The target was an FMN-dependent NADH-azoreductase from Bacillales, possibly a single domain of the enzyme. Its site comprised a largely hydrophobic strand, the neighboring helices and the N-terminal segment. The starting design, a 72-residue minibinder with two strands and two helices, paired its first strand with that target strand.

Target sequence: MKSFIWTFFKENIPHIDADVLGGWGKLQKGTEFTELTADEQSKVGRLAELVDQFTAADKFVFVTPLWNFSFPPVMKAYLDAVAVAGKTFRYTQEGPVGLMTDKKALHIQARGGYYSEGPAANMEMGNRYIETIMNFFGVPSMECLYLEGHNANPEKAQEIKENGIARAKDLAHTF

Starting binder sequence: KKSRFIVILFFGDGVVIVIIEVDDDDEEEVAEFILQLGKPFLRAFAKSKDEEGKDIKELLKLFAEELRESLR

Here is the predicted structure of the unmutated complex.
């Protein structure tokens, strides 16, 4: 359990840029990987590692802050890296279908305010986006655990913590 | 029965990826795992002073500090 935290701040998530598009194009035409430029090899190789690592897992846990109604930009880069035809979804004559049908996903989101109900809930786009793309990958469902704490008065802070613990235990039962 | 979890933690321009194997039938182990991921985010976000989390560098710094404390 404790060893999983050792990799803090280690990960590189390449953007889909000209080097990546160029490298993929060359590979598709039969160029050997070792003949790509150094930048192409680094980025294409890393992207391949990311999606292979993702698909090899049985369960996905995304941990994000709620930031400007959404998530940090690196989250989008990660989702772009794992959205790969033939690995997370595939094309059919009737449109794309997901390949991750035997996986489960959980989103843990840290919030400063209350976005669980009322008009504010319609403005939440972080969990909504992740849920949409998990659905696109064929993941049957994604649960979300909201951790709301910094706006609470002392009485609400304890109740929020106790509810979060109870919710986590319920999720552990099914996840 | 064991499942391979991949945990992807996103904060600002940083990301941490952790891969572990967890016994699906051990409900306390799974619950503890979920809680250990959530507490540092809750504490770091409470210290950021901003509901919208606009100071992402400060949030990342606070999260890293809270995570290290959780490991002790």
């Amino acid at each position: 359990m404790k060893s999983f935290i050792w990799t803090f701040f280690k990960e590189n998530i390449p953007h889909i840029d000209a080097d990546v598009l160029g490298g993929w194009g060359k590979l598709q035409k039969g160029t050997e990987f070792t003949e790509l430029t150094a930048d192409e090899q680094s980025k294409v190789g890393r992207l391949a590692e990311l999606v292979d690592q993702f698909t090899a897992a049985d369960k996905f846990v995304f941990v994000t802050p709620l930031w400007n109604f959404s998530f940090p930009p690196v989250m989008k880069a990660y989702l772009d890296a794992v959205a790969v035809a033939g690995k997370t979804f595939r094309y059919t004559q009737e449109g794309p279908v997901g390949l991750m049908t035997d996986k489960k996903a959980l989103h843990i989101q840290a919030r400063g305010g209350y976005y669980s109900e009322g008009p504010a809930a319609n403005m939440e786009m972080g969990n909504r986006y992740i849920e949409t793309i998990m659905n696109f990958f064929g993941v049957p469902s994604m649960e979300c655990l909201y951790l709301e704490g910094h706006n609470a008065n002392p009485e609400k802070a304890q109740e929020i913590k106790e509810n979060g613990i109870a919710r986590a235990k319920d999720l552990a039962h099914t996840f | 029965k064991k499942s391979r979890f991949i945990v992807i933690l996103f904060f600002g321009d940083g990301v941490v990826i952790v891969i572990i194997e967890v016994d699906d039938d051990d409900e306390e182990e799974v619950a503890e795992f979920i809680l250990q991921l959530g507490k540092p985010f809750l504490r770091a976000f409470a210290k950021s002073k901003d509901e919208e989390g606009k100071d992402i560098k400060e949030l990342l710094k606070l999260f890293a500090e809270e995570l290290r404390e959780s490991l002790r």

All structures and effects on binding reported here were computed, not measured. Each candidate carried substitutions in the incumbent, the best binder up to that point.

## Candidate 1

Predicted affinity with leucine in place of both Ile6 and Ile20 stood above that of the starting design. On the first strand, Leu6 kept its backbone hydrogen bonds to target Lys59 and Val61 and extended its packing to Phe54, suggesting a better hydrophobic fit. Leu20, on the second strand, still lay against target Phe4. Both substitutions were retained.

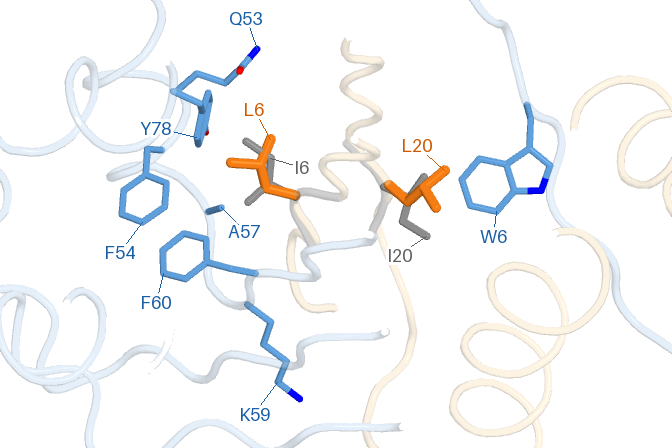
Leucines at 6 and 20 with target Gln53, Phe54 and Phe60; old side chains are gray, new ones orange and target residues blue. These views use one predicted model apiece and draw its polar contacts as dashes; the text counts only contacts that most of the models share.

## Candidate 2

With proline in place of Ile8, isoleucine in place of Leu37 and asparagine in place of Ile56, the binder was predicted to bind more readily. Pro8 still contacted target Phe62 and Tyr78 but, lacking an amide hydrogen, disrupted the strand pairing with Val61 and Val63. Firmer packing of Ile37 in the first helix against target Ile108, and a new contact between loop residue Asn56 and target Trp67, may have compensated. This candidate became the incumbent.

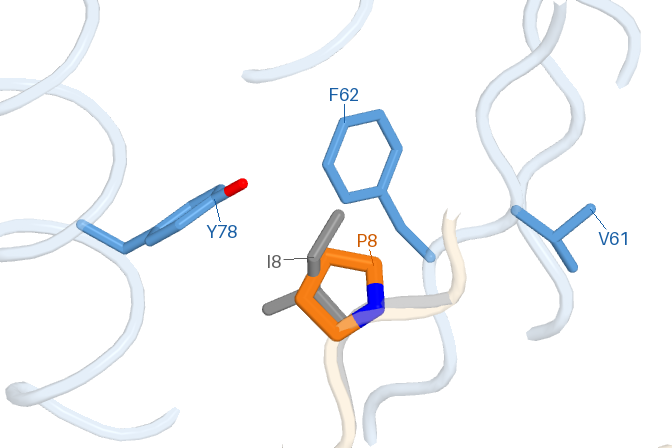
Proline in place of Ile8, with target Val61, Phe62 and Tyr78.

## Candidate 3

For lysine in place of both Ser3 and Ile19, with leucine in place of Asp55, the prediction was improved binding. The lysines preserved existing contacts with target Asp58 and Gln53, respectively. Loop position 55, previously unengaged, now touched target Lys10 and made a backbone hydrogen bond to it. The pose shifted, and binder Pro8 and Phe10 gained backbone bonds to target Val63, so no single substitution could be credited. All were carried forward.

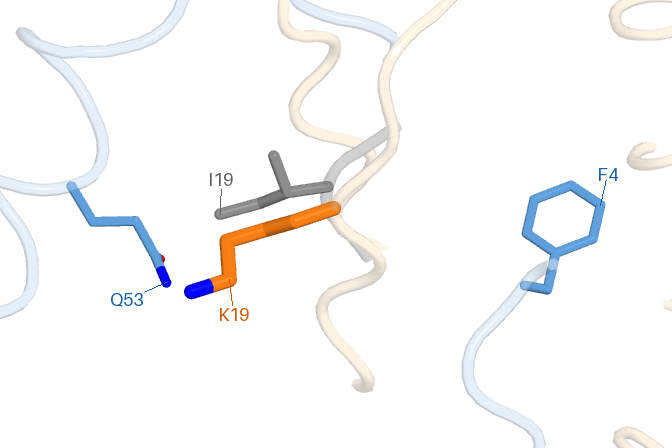
Lysine in place of Ile19, with target Phe4 and Gln53.

## Candidate 4

Computationally, the binder carrying tyrosine in place of Leu55 and threonine in place of Ser70 compared favorably with the incumbent. Position 55 left target Lys10 for Trp67, a plausible partner for an aromatic ring, while Thr70 only grazed target Met1. Binder Glu29 also gained a salt bridge to target Lys2. This candidate became the incumbent.

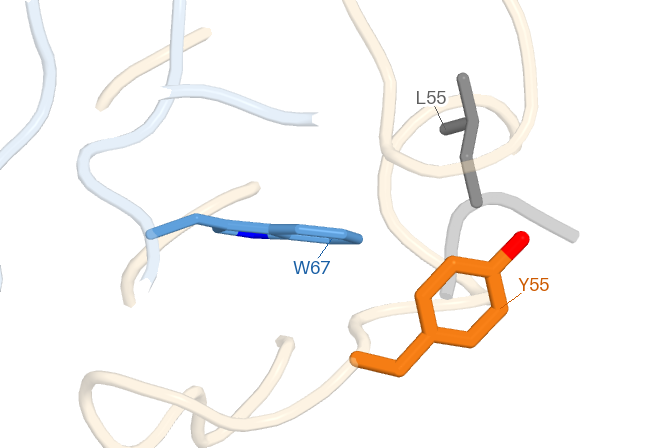
Tyrosine in place of Leu55, with target Trp67, the old binder overlaid on the new pose.

## Candidate 5

Predicted affinity with tyrosine in place of Phe10, lysine in place of Phe33 and leucine in place of Tyr55 stood far below the incumbent's. Phe10, on the first strand, had rested against target Thr64, Val74, Met75 and Tyr78. Tyrosine kept Val74 but traded the others for Pro65 and Pro72. Lys33 gave up the first helix's packing on target Phe4 and Val61, and Leu55 lost target Trp67. Any of these losses could have contributed.

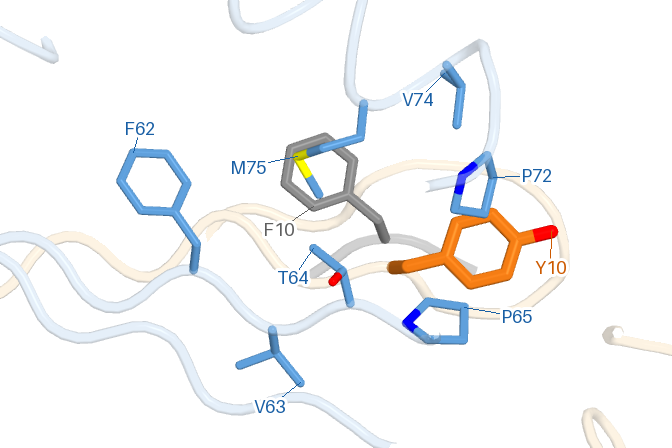
Tyrosine in place of Phe10, with target Thr64, Pro65, Pro72, Val74 and Met75.

## Candidate 6

Given tyrosine in place of Phe10 and aspartate in place of Glu52, the binder was expected to bind much less readily. Loop residue Asp52 gained a hydrogen bond to target His150, but Tyr10 again lost Thr64, Met75 and Tyr78. The added hydroxyl probably fitted poorly in this largely nonpolar pocket.

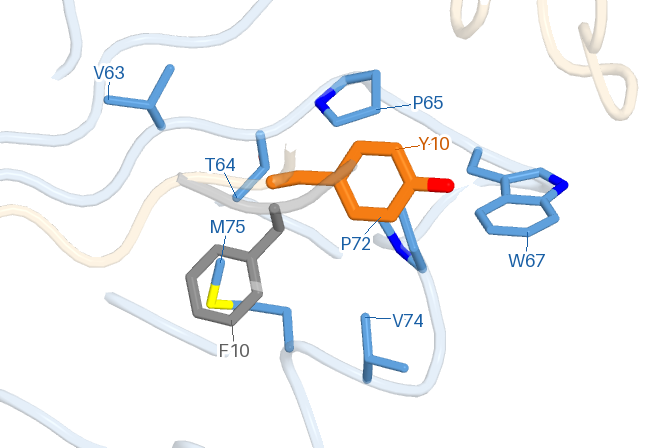
Tyrosine in place of Phe10, with target Pro65, Trp67, Val74 and Met75.

## Candidate 7

For tyrosine in place of Phe10, leucine in place of Pro40 and asparagine in place of Arg72, the prediction was weakened binding. Positions 40 and 72 had no stable target contact before or after. Tyr10 underwent the same rearrangement, this time also reaching target Trp67, and was the likeliest cause.

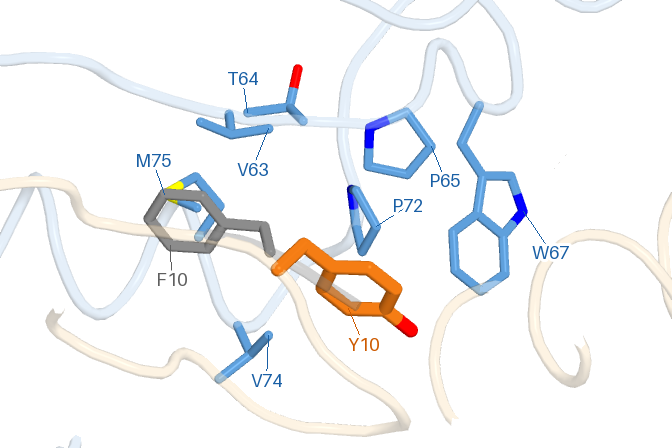
Tyrosine in place of Phe10, with target Thr64, Trp67, Pro72 and Met75.

## Candidate 8

Computationally, the binder carrying isoleucine in place of Val18, lysine in place of Glu51 and alanine in place of Glu66 compared very unfavorably with the incumbent. Ile18, on the second strand, kept target Trp6 and added Phe8, while the other positions remained out of contact. Binder Glu32 and Gln36 lost hydrogen bonds to target Lys2 and Trp6, perhaps because the bulkier side chain displaced that segment. The contacts did not fully explain so large a decline.

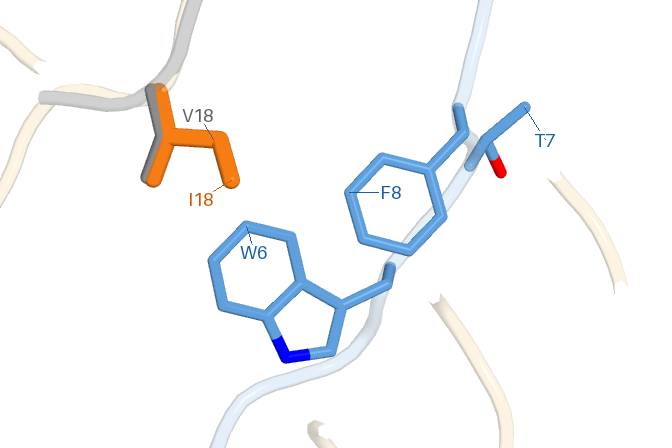
Isoleucine in place of Val18, with target Trp6, Thr7 and Phe8.

## Candidate 9

Predicted affinity with alanine in place of Pro8, aspartate in place of Glu27 and leucine in place of Glu29 stood far below the incumbent's. Ala8 restored backbone bonding to target Val61 but no longer reached Phe62 or Tyr78. In the first helix, Asp27 kept target His173 but lost Ala172, and Leu29 forfeited both the salt bridge to target Lys2 and contact with Phe4.

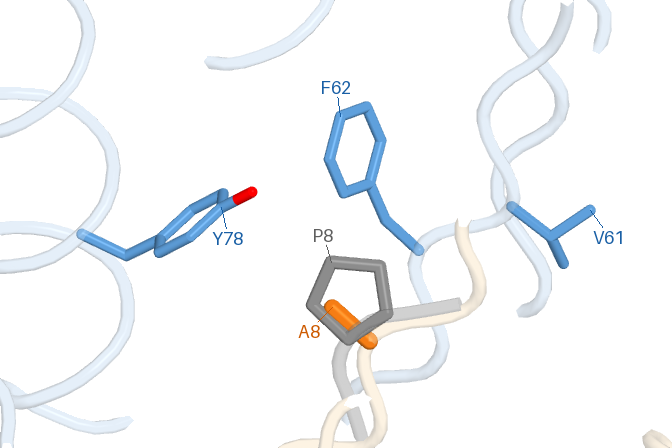
Alanine in place of Pro8, with target Val61, Phe62 and Tyr78.

## Candidate 10

With tyrosine in place of Phe10, isoleucine in place of Val18 and leucine in place of Phe45, the binder was predicted to bind much less readily. Tyr10 again withdrew from target Met75 and Tyr78, and Ile18 again coincided with lost hydrogen bonds to target Lys2 and Trp6. In the first helix, Leu45 exchanged the ring's contacts with target Pro65, Ala110 and Arg111 for Leu147 and Glu148. The effects could not be separated.

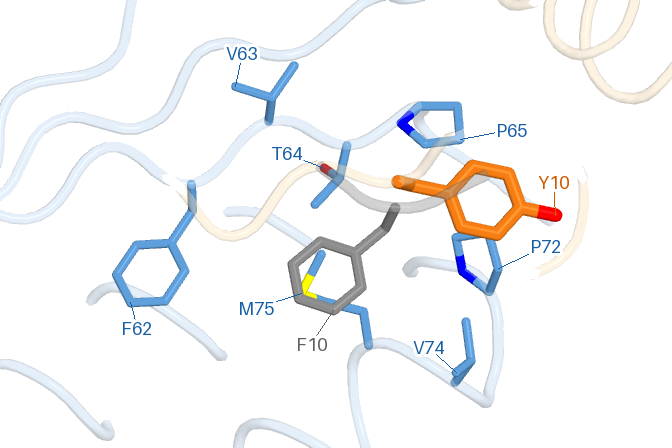
Tyrosine in place of Phe10, with target Phe62, Thr64, Pro65 and Val74.

## Candidate 11

For methionine in place of Phe5, tryptophan in place of Val15 and phenylalanine in place of Leu20, the prediction was weaker binding. Positions 5 and 20 kept their partners. Trp15, on the second strand, left target Val74 and reached Asn12, Arg46 and Leu50. Binder Pro8 and Phe10 lost their backbone bonds to target Val63, suggesting that the large ring disturbed the strand pairing.

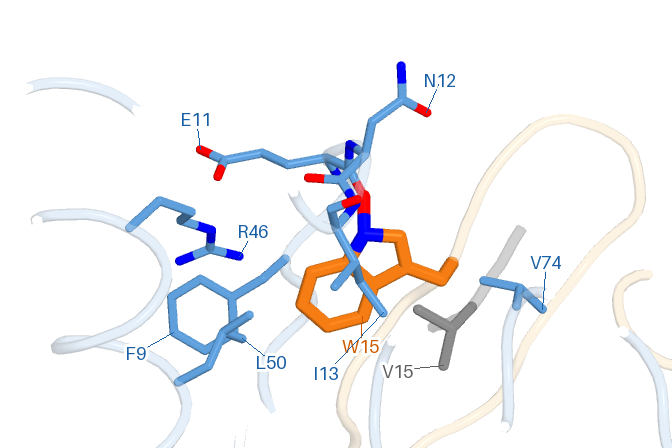
Tryptophan in place of Val15, with target Glu11, Arg46, Leu50 and Val74.

## Candidate 12

Computationally, the binder carrying tryptophan in place of Ile34 and isoleucine in place of Glu52 bound far worse than the incumbent. Position 52 stayed unengaged. Trp34, in the first helix, kept target Leu106 but exchanged Ala168 for Ile108 and Ala172. The pose shifted and peripheral contacts were lost, as might follow if tryptophan were too large for this space.

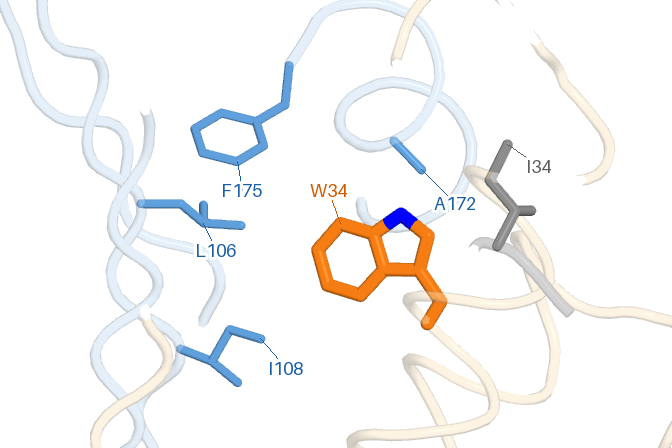
Tryptophan in place of Ile34, with target Leu106, Ile108 and Ala172, the old binder overlaid on the new pose.

## Candidate 13

Predicted affinity with alanine in place of Pro8, valine in place of Leu42 and glutamine in place of Leu60 stood below the incumbent's. Val42 kept target Leu147 and added Ala110, while Gln60, in the second helix, loosened contact with target Lys10. As before, Ala8 lost target Phe62 and Tyr78, and binder Leu6 lost target Phe54 and Phe60. Packing here apparently mattered more than the recovered backbone bonding.

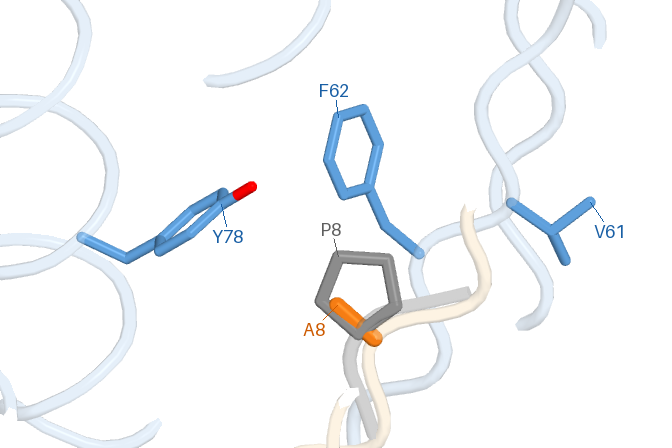
Alanine in place of Pro8, beside target Val61, Phe62 and Tyr78.

## Candidate 14

Given leucine in place of Tyr55 and alanine in place of Leu62, the binder was expected to bind less readily. Position 62 was unengaged either way. Position 55 returned from target Trp67 to Lys10, and the salt bridge from binder Glu29 to target Lys2 disappeared. This mirrored candidate 4 and supported, without isolating, a benefit from tyrosine.

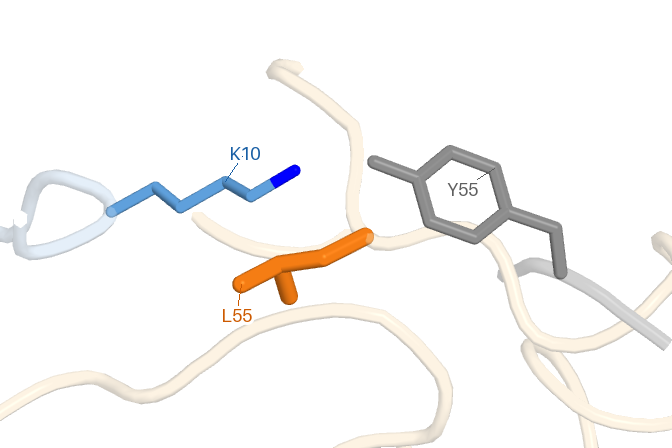
Leucine in place of Tyr55, with target Lys10, the old binder overlaid on the new pose.

## Candidate 15

For leucine in place of Val15, aspartate in place of Leu42 and alanine in place of Leu67, the prediction was weakened binding. Leu15 reached target Met75 and Tyr78 while binder Phe10 lost them, suggesting competition for the pocket. The charged Asp42 abandoned target Leu147, and Ala67 removed the second helix's packing against target Trp6 and retained no contact with Phe8.

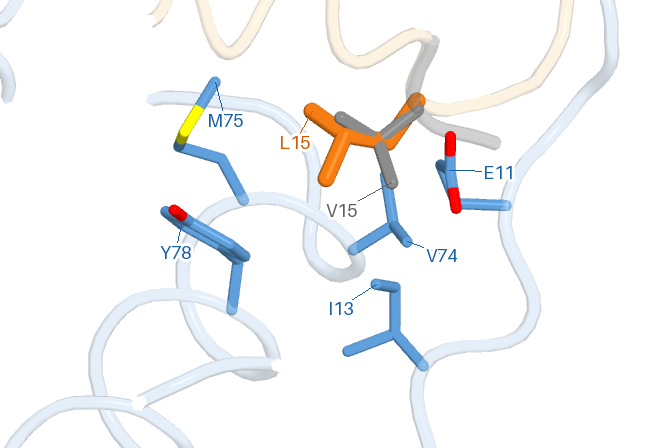
Leucine in place of Val15, with target Ile13, Val74, Met75 and Tyr78.

## Candidate 16

Computationally, the binder carrying tyrosine in place of both Phe5 and Phe10, with glycine in place of Asp24, compared very unfavorably with the incumbent. Tyr5 added a hydrogen bond to target Lys59, but loop residue Gly24 lost the salt bridge to that lysine. Tyr10 repeated its loss of pocket contacts, and the pose shifted.

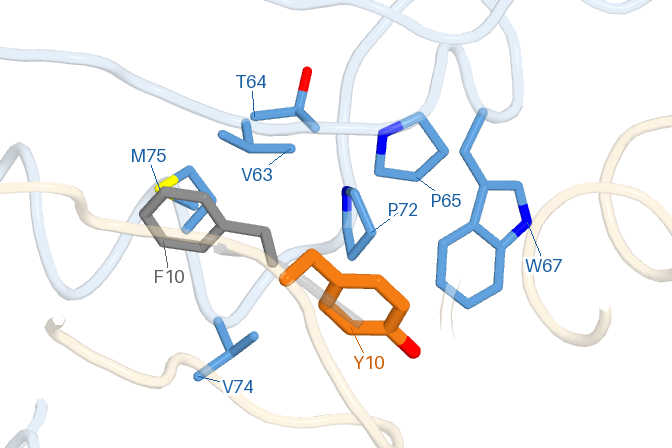
Tyrosine in place of Phe10, with target Val63, Pro65, Val74 and Met75.

## Final design and target preferences

None of candidates 5 to 16 was carried forward. Candidate 4 was the best overall, with a confidently modelled interface and far better predicted binding than the starting design.

Final binder sequence: KKKRFLVPLFFGDGVVIVKLEVDDDDEEEVAEFILQIGKPFLRAFAKSKDEEGKYNKELLKLFAEELRETLR

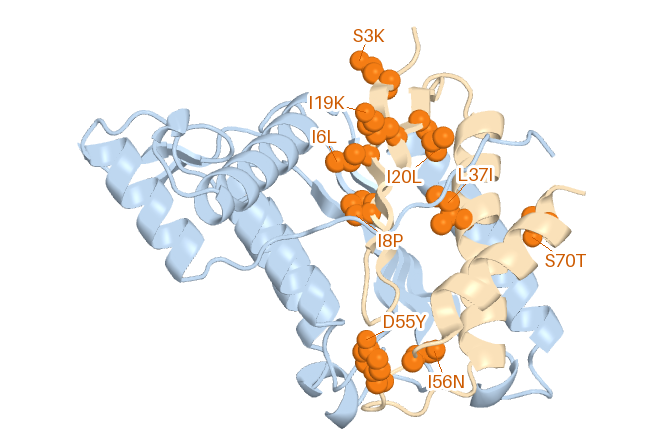
The final complex, with the target pale blue, the binder pale orange and side chains differing from the start as orange spheres.

Because substitutions were always combined, individual preferences remained inferences. The predictions favored a binder strand paired with target Lys59 to Val63, with leucine at 6, proline at 8 against target Phe62 and Tyr78, and phenylalanine at 10 against target Val74, Met75 and Tyr78. They also favored compact valines at 15 and 18, aliphatic side chains at 34, 37, 42 and 67, and aromatic rings at 33, 45 and 55, the last meeting target Trp67. Acidic residues at 24 and 29 complemented target Lys59 and Lys2.

The predictions argued most consistently against tyrosine at 10. They also disfavored alanine at 8, added bulk at 15, 18 or 34, and charged residues at the hydrophobic positions 33 and 42.